# A nanobody against Pristionchus Lbp-6

Target, Lbp-6: MAAEKFIGRWNSASSENFEEYMKECGVGLLTRKAAANIKVTLEFKKQGNKWVCAQESTFKNTSLEFELDKEFEETTPDGRKYLTLVTITPEGKFIQRQKKIKDGDKDSTITRHVDDNDILNVVMECGSIVCKRTYTRQK

Starting nanobody (VHH): QVQLVETGGGLVQPGGSLRLSCTASGFTFKLSILTWYRQAPGKQRELVAVILPNGGEPNYTDSVRGRFTISRDNTKNMVYLQMNSLKPEDTAVYYCNVFFGNSWGQGTQVTVSS

The predicted pose of the binder on its target:
């Protein structure tokens, strides 16, 4: 299964436009400034039909649990709420579609792909803003 | 477990100054992003200042920028808020925390009144 490439632990490596993406999503100034300076480790696990994406940092650990193709309510670490659907492409890309619940919030899409160099590529989109982040696998 | 103790509040006239202090434990202080919040009566708690590990560039809401200064002492696990040119609108209970922290101290009351 192409999705099994995600399983494991991943260290942050690069980030472009993350603060701009958060601003487009409606994240407040002080929160954006703080969050842009947090180093995180991601961990993907699969437990039967359920995926777990854990995010670890020095001050807060969070996790997202989901089944593919099954809509669920998501709360982001900063408190925004979405009706979220995660699908997988034939190429093994996770597509996380976050549909706003509250007026004034904006939809967001997160696409994740492990490339042939074993780099986790994360593309986050809100409005016209595209954020690109990369992660390297922990050995 | 996270513990936060705020001190230094009081009654002050407009234009006056106060320095708030916070002692913190139960987390790796020197690696943490630290914050000050305030809550005025009947209002939601709002984030007013943030400081990065090792004292990186501090940031503030527009209403306090230029009047308040956040600082930290990683050897004492303390975070501070120097408040100058105080206004009646600054009246609130002030709280420190780690960024995104869910544990709160009792806060310290700041009252600015003539």
């Amino acid at each position: 299964m192409a999705a099994e490439k995600f399983i494991g632990r991943w260290n942050s490596a690069s980030s472009e436009n993350f603060e701009e993406y958060m601003k487009e999503c409606g994240v407040g100034l002080l929160t954006r400034k703080a969050a842009a300076n947090i180093k995180v480790t991601l961990e993907f696990k699969k437990q039967g039909n359920k995926w777990v994406c854990a995010q670890e940092s020095t001050f807060k650990n969070t996790s997202l649990e989901f089944e593919l193709d099954k809509e669920f309510e998501e709360t982001t670490p900063d408190g925004r709420k979405y009706l979220t659907l995660v699908t997988i492409t034939p190429e093994g890309k996770f597509i996380q579609r976050q549909k706003k619940i509250k007026d004034g919030d904006k939809d967001s899409t997160i696409t994740r792909h492990v490339d042939d160099n074993d780099i986790l590529n994360v593309v986050m989109e809100c409005g016209s803003i595209v954020c690109k982040r990369t992660y390297t696998r922990q050995k | 477990q996270v513990q936060l103790v705020e001190t230094g509040g009081g009654l002050v006239q407009p234009g006056g100054s106060l320095r708030l202090s916070c002692t913190a434990s139960g987390f790796t202080f020197k690696l943490s992003i630290l914050t000050w919040y305030r809550q005025a009566p009947g209002k939601q708690r709002e984030l007013v200042a943030v400081i990065l590990p090792n004292g990186g560039e501090p940031n503030y809401t527009d209403s306090v920028r230029g009047r308040f200064t956040i600082s930290r002492d990683n050897t004492k696990n303390m975070v501070y808020l120097q408040m100058n040119s105080l206004k009646p609108e600054d009246t609130a209970v002030y709280y420190c925390n780690v960024f995104f922290g869910n544990s709160w101290g009792q806060g310290t009351q700041v009252t600015v009144s003539s």

The site joins a helical stretch of the target, L29 to N37, with loop residues I38, T58 and F59 and strand residues K60 and N61. At the start, binder L47, V50, N59 and T61 surround target L30, while binder L31, I33 and L52 meet target T58, A34 and N37, respectively. In CDR3, binder V98, F99 and F100 span the helix and the region around target F59.

All structures and outcomes here express a computed view of the interface, and none comes from the lab. Numbering is sequential along each chain and follows no antibody scheme. Each trial is compared with its parent, the best design so far, and every replacement is in the binder.

## CDR3 and the contacts along the helix

Trial 1. The I33M/L52H/F99S variant shows far poorer predicted binding. In the parent, binder I33 rests on target A34 and binder L52 on target N37, while binder F99 covers target T31, A34, A35, I38 and F59. The variant has no reliable placement on the target. Serine probably leaves that largely nonpolar patch exposed, but the other two replacements may share the blame.

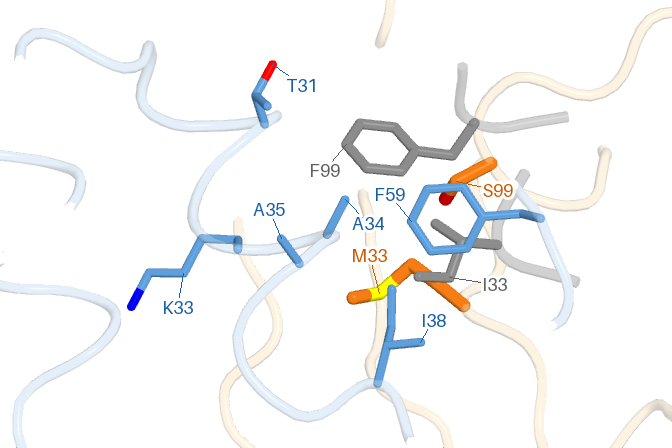
Binder F99S and I33M near target T31, A34, A35, I38 and F59, with old side chains gray, new ones orange and target residues blue. Dashes in these pictures mark polar contacts in a single prediction; only those that persist from model to model count as bonds in the text.

Trial 2. In the N59Y variant, the modelled bond with the target is far weaker than in the parent. Binder N59, in CDR2, lies against target L30, and this replacement alone leaves the binding mode uncertain. A bulky ring may not fit among the residues already gathered around that leucine.

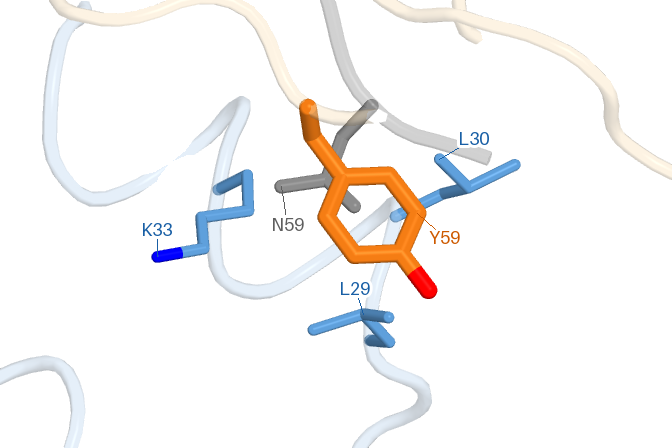
Binder N59Y beside target L29, L30 and K33.

Trial 3. L31Y/F99S/F100W is predicted to render the binder far less potent at binding the target. Binder L31, in CDR1, originally touches target T58, and binder F100 reaches target T31, K60, P77 and D78. Both side chains grow while position 99 loses its ring, and no dependable complex emerges. Crowding and lost nonpolar contact are both plausible causes.

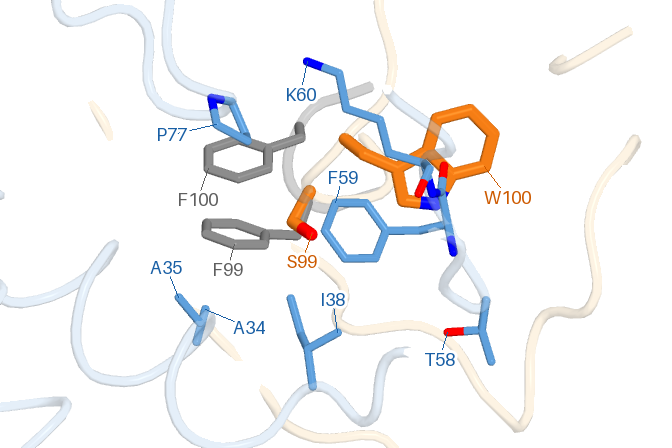
Binder F100W and F99S, overlaid on the parent's pose, near target A34, I38, F59, K60 and P77.

Trial 4. Swapping in P58G/F100L is expected to leave an about equally good binder, so the parent stays. Binder position 58, in CDR2, makes no lasting contact with either side chain. Binder L100 keeps target P77, gives up target T31 and D78, meets target F59 and forms a backbone hydrogen bond to target K60. Binder N59 also leaves target L30, and the gains and losses may roughly cancel.

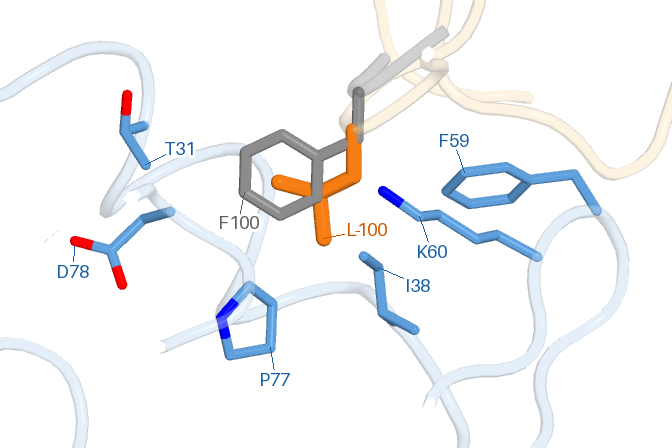
Binder F100L among target T31, F59, K60, P77 and D78.

Trial 5. The F99I/F100I variant shows much poorer computed binding. The two binder rings that stretch from the helix to target F59 and P77 are gone, and the new contacts cannot be assigned with confidence. Isoleucine is hydrophobic but branches near the backbone, so shape seems to matter at one or both positions.

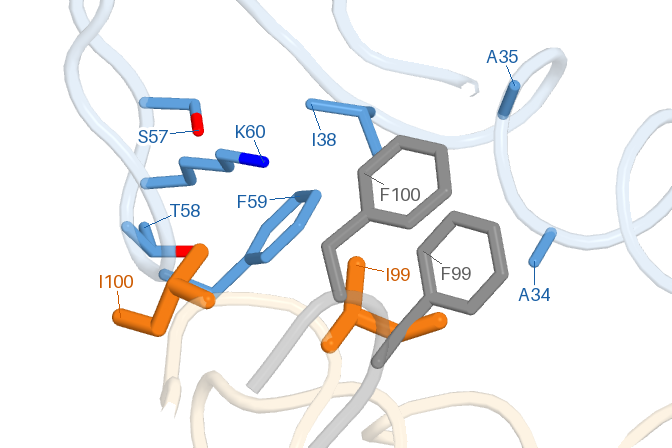
Binder F99I and F100I, overlaid on the parent's pose, near target A34, A35, I38, F59 and K60.

Trial 6. In the K30R/F100L variant, predicted binding is about as strong as in the parent, which is retained. Neither lysine nor arginine at binder position 30 engages the target steadily. Binder L100 again touches target P77 and makes a backbone hydrogen bond to target K60. Together with trial 4, this suggests that position 100 can do without its ring.

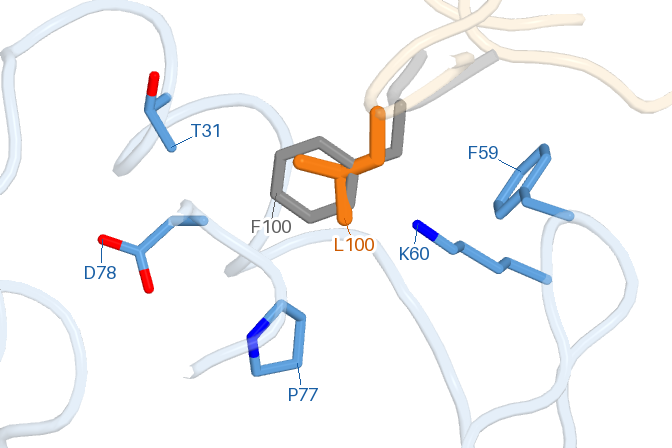
Binder F100L with target T31, F59, K60, P77 and D78.

Trial 7. I33S/F99I is predicted to make the binder much less effective at binding. Both original residues lie on target A34, with binder F99 also covering the patch around it, and the variant finds no convincing position. A small polar residue beside a smaller hydrophobic one may cover too little of the helix.

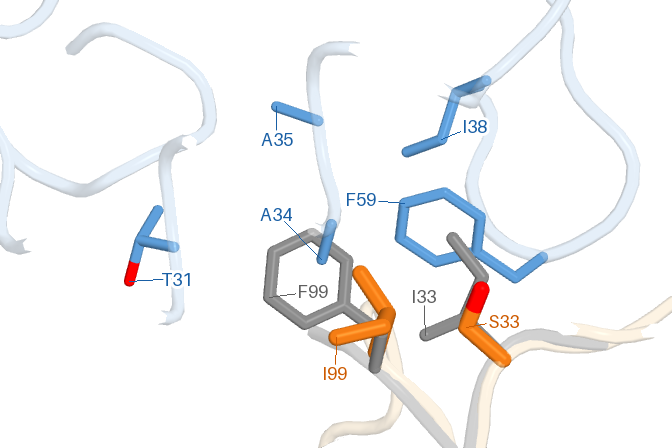
Binder F99I and I33S, overlaid on the parent's pose, near target T31, A34, A35, I38 and F59.

Trial 8. Swapping in L52Q/F99V is expected to leave a far weaker binder. Binder L52, which leans on target N37, becomes polar, and valine offers less reach than phenylalanine between target T31 and F59. Either change could be responsible, since the modelled complex is too uncertain to separate them.

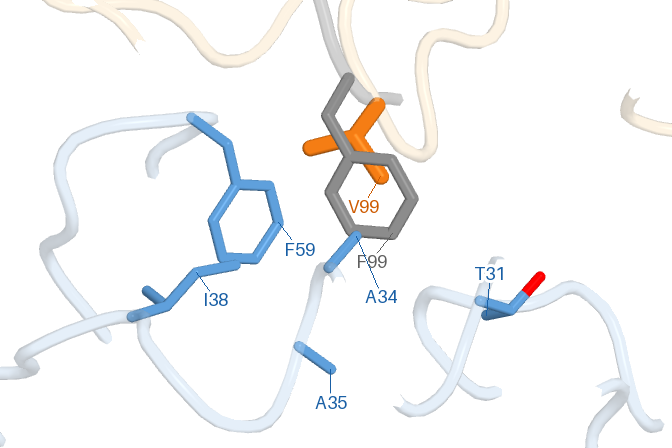
Binder F99V facing target T31, A34, A35, I38 and F59.

Trial 9. The L52H/N59I/F99Y variant shows far poorer predicted binding. The replacements alter the partners of target N37, L30 and the A34 patch at once, and no trustworthy arrangement results. Keeping a ring at binder position 99 is not enough in this combination, although the effect of its added hydroxyl is unknown. The starting design remains the parent.

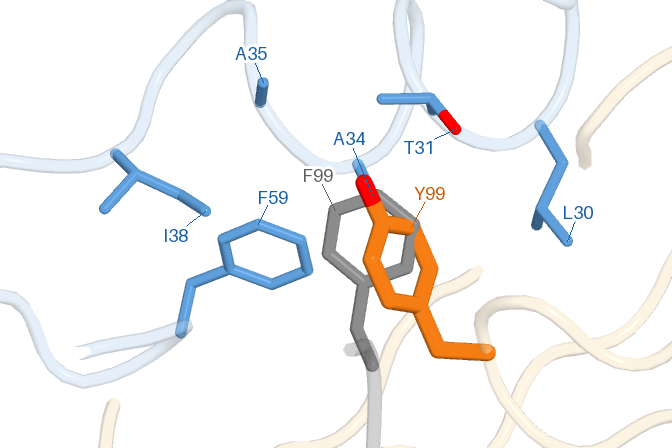
Binder F99Y near target L30, T31, A34, A35, I38 and F59.

## CDR1 and CDR2 around target K33 and N37

Trial 10. In the I33V/G55P/F100L variant, the computed bond with the target is stronger than in the parent, and all three replacements carry forward. Binder V33 keeps target A34 and adds target N37, while binder L100 rests on target K60. Binder N59 shifts from target L30 to K33, and binder F99 releases target F59. Binder position 55 has no steady contact before or after, though proline may stiffen CDR2. Since two earlier F100L variants are neutral, the gain probably involves I33V, G55P or the combination.

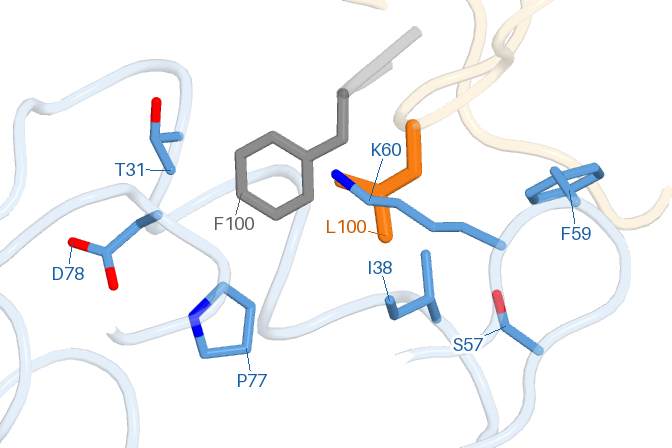
Binder F100L amid target T31, I38, F59, K60, P77 and D78.

Trial 11. S32D/L52Q is predicted to render the binder far less potent at binding than its new parent. Binder position 32 only grazes target F59 either way. Binder Q52 exchanges packing on target N37 for a hydrogen bond to the backbone of target K33. Binder V50 gains target A34, and binder T61 loses target L30. The hydrogen bond may fail to repay the lost leucine contact, or a charge near the target's aromatic ring may be costly.

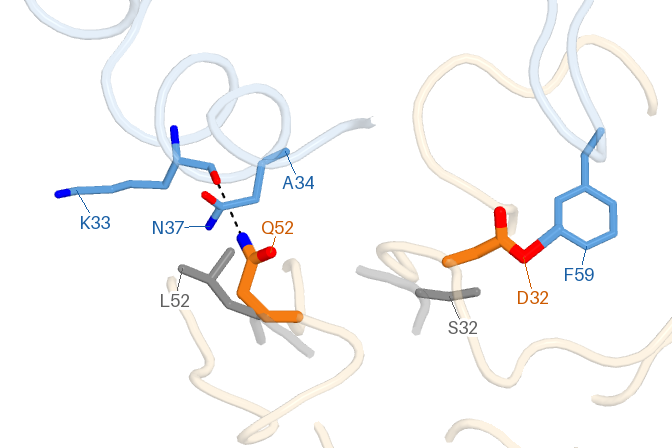
Binder L52Q and S32D with target K33, A34, N37 and F59.

Trial 12. Swapping in V33I/L52G/E57D is expected to leave a weaker binder. Binder I33 keeps target A34 but trades target N37 for I38 and F59. Binder G52 also loses target N37, and binder D57 lacks glutamate's faint contact with target K33. Elsewhere, binder L100 moves from target K60 to P77, and binder N59 regains target L30. Uncovering target N37 is one likely cost.

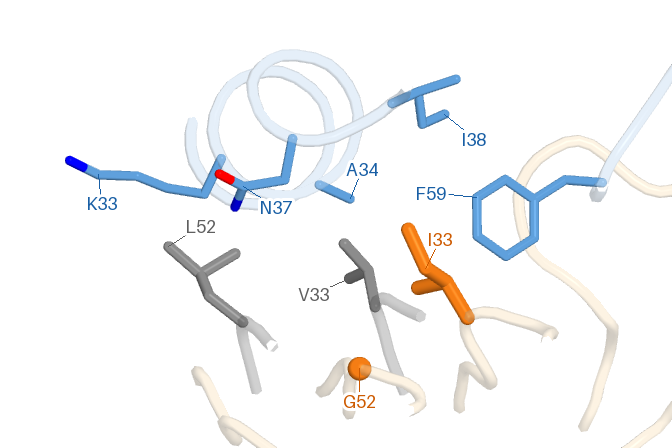
Binder V33I and L52G near target K33, A34, N37, I38 and F59.

Trial 13. The K30S/V33I/L52Y variant shows poorer modelled binding. Binder position 30 stays out of contact. Binder I33 leaves target A34 and N37 for I38, while binder Y52 holds target N37 and adds A34. Binder L31 gains packing and a backbone hydrogen bond with target T58, and binder N59 returns from target K33 to L30. These mixed changes do not readily explain the decline.

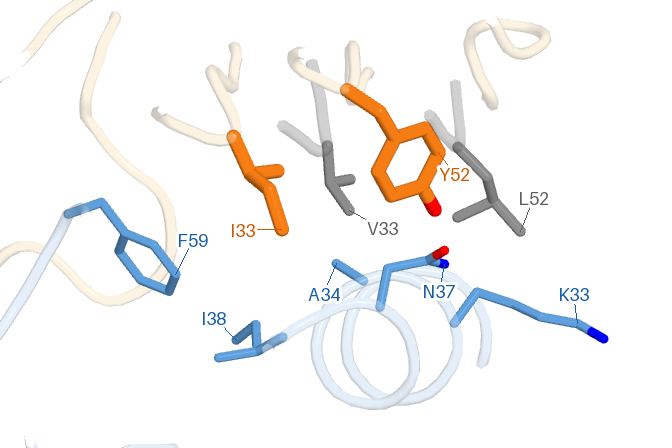
Binder V33I and L52Y beside target K33, A34, N37, I38 and F59.

Trial 14. In the L34M variant, predicted binding is stronger than in the parent, and the replacement is kept. Neither residue at this CDR1 position touches the target steadily, and binder F99 loses target T31, so the contacts do not account for the gain. Flexible methionine may adjust packing within the nanobody.

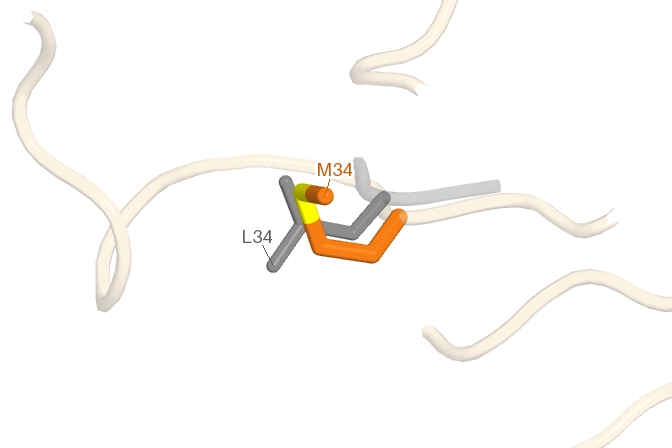
Binder L34M, with no target residue close enough to be drawn.

## Between the helix and target F59

Trial 15. V33I/E57D/N102D is predicted to make the binder less effective at binding. Binder I33 keeps target A34 but exchanges target N37 for I38. In this parent, binder E57 forms a salt bridge with target K33, which aspartate loses, probably because it is shorter. Binder position 102, in CDR3, remains unengaged, while binder F99 regains target T31 and binder L100 loses target K60. All three variants that restore I33 fare worse, although none tests it alone.

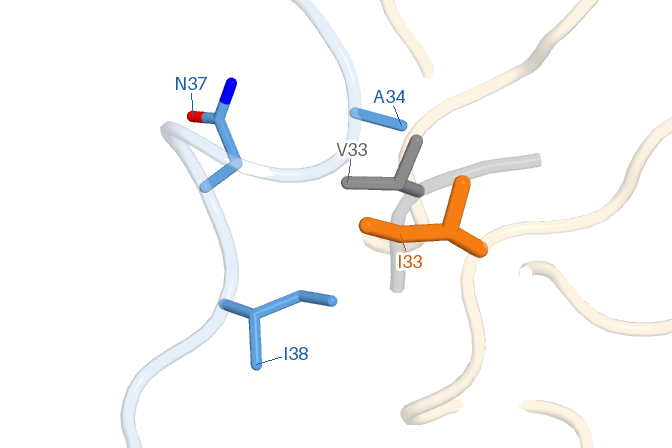
Binder V33I against target A34, N37 and I38.

Trial 16. Swapping in F99Q/N102D is expected to leave a stronger binder, and both replacements are kept. Binder F99 lies on target A34 and A35, whereas Q99 lies on target I38 and F59. Binder D102, unlike the asparagine, touches target K60 and forms a hydrogen bond with target F59, backbone to backbone. Binder V2, V33 and L47 gain target F59, I38 and T31, respectively, while binder T61 and L100 lose target L30 and K60.

Binder L100 now covers target A34, A35 and I38, which may explain why the ring at 99 is dispensable here. Neither replacement can take the credit alone.

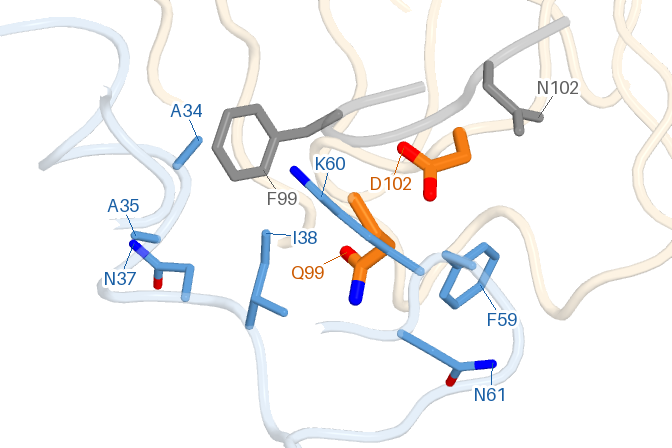
Binder F99Q and N102D with target A34, A35, I38, F59, K60 and N61.

## The whole interface

The best design comes from trial 16. It carries I33V/L34M/G55P/F99Q/F100L/N102D and is predicted to bind far better than the start, with a confidently modelled interface.

Final sequence: QVQLVETGGGLVQPGGSLRLSCTASGFTFKLSVMTWYRQAPGKQRELVAVILPNPGEPNYTDSVRGRFTISRDNTKNMVYLQMNSLKPEDTAVYYCNVQLGDSWGQGTQVTVSS

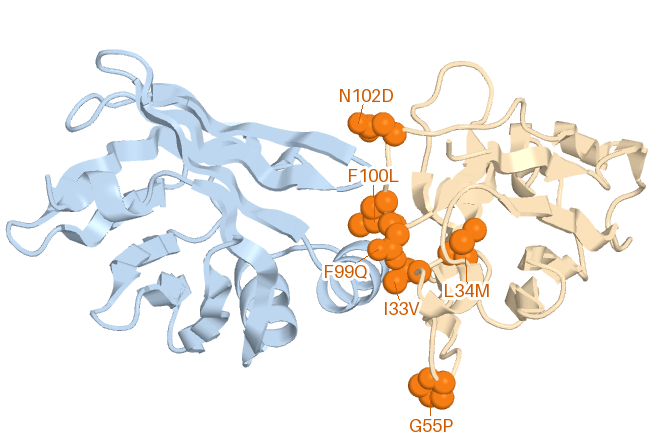
The final complex, with the target pale blue, the binder pale orange and side chains that differ from the start as orange spheres.

The predictions favor moderately sized nonpolar side chains along the target helix. Binder L47 and V50 cover target L30, binder V33 and L52 meet target N37, and binder L100 covers target A34, A35 and I38. Target K33 pairs with binder N59 and with a glutamate at 57, long enough for a salt bridge. Target F59 is surrounded by binder V2, F27, V98 and Q99, and its backbone bonds to that of binder D102. Away from the contacts, methionine is favored at binder position 34, and proline at 55 belongs to a favorable combination.

The predictions disfavor tyrosine at binder position 59 in the starting design. Less certainly, because these replacements come in groups, they argue against restoring binder I33, replacing L52, shortening E57, or removing F99 without another side chain to cover the helix.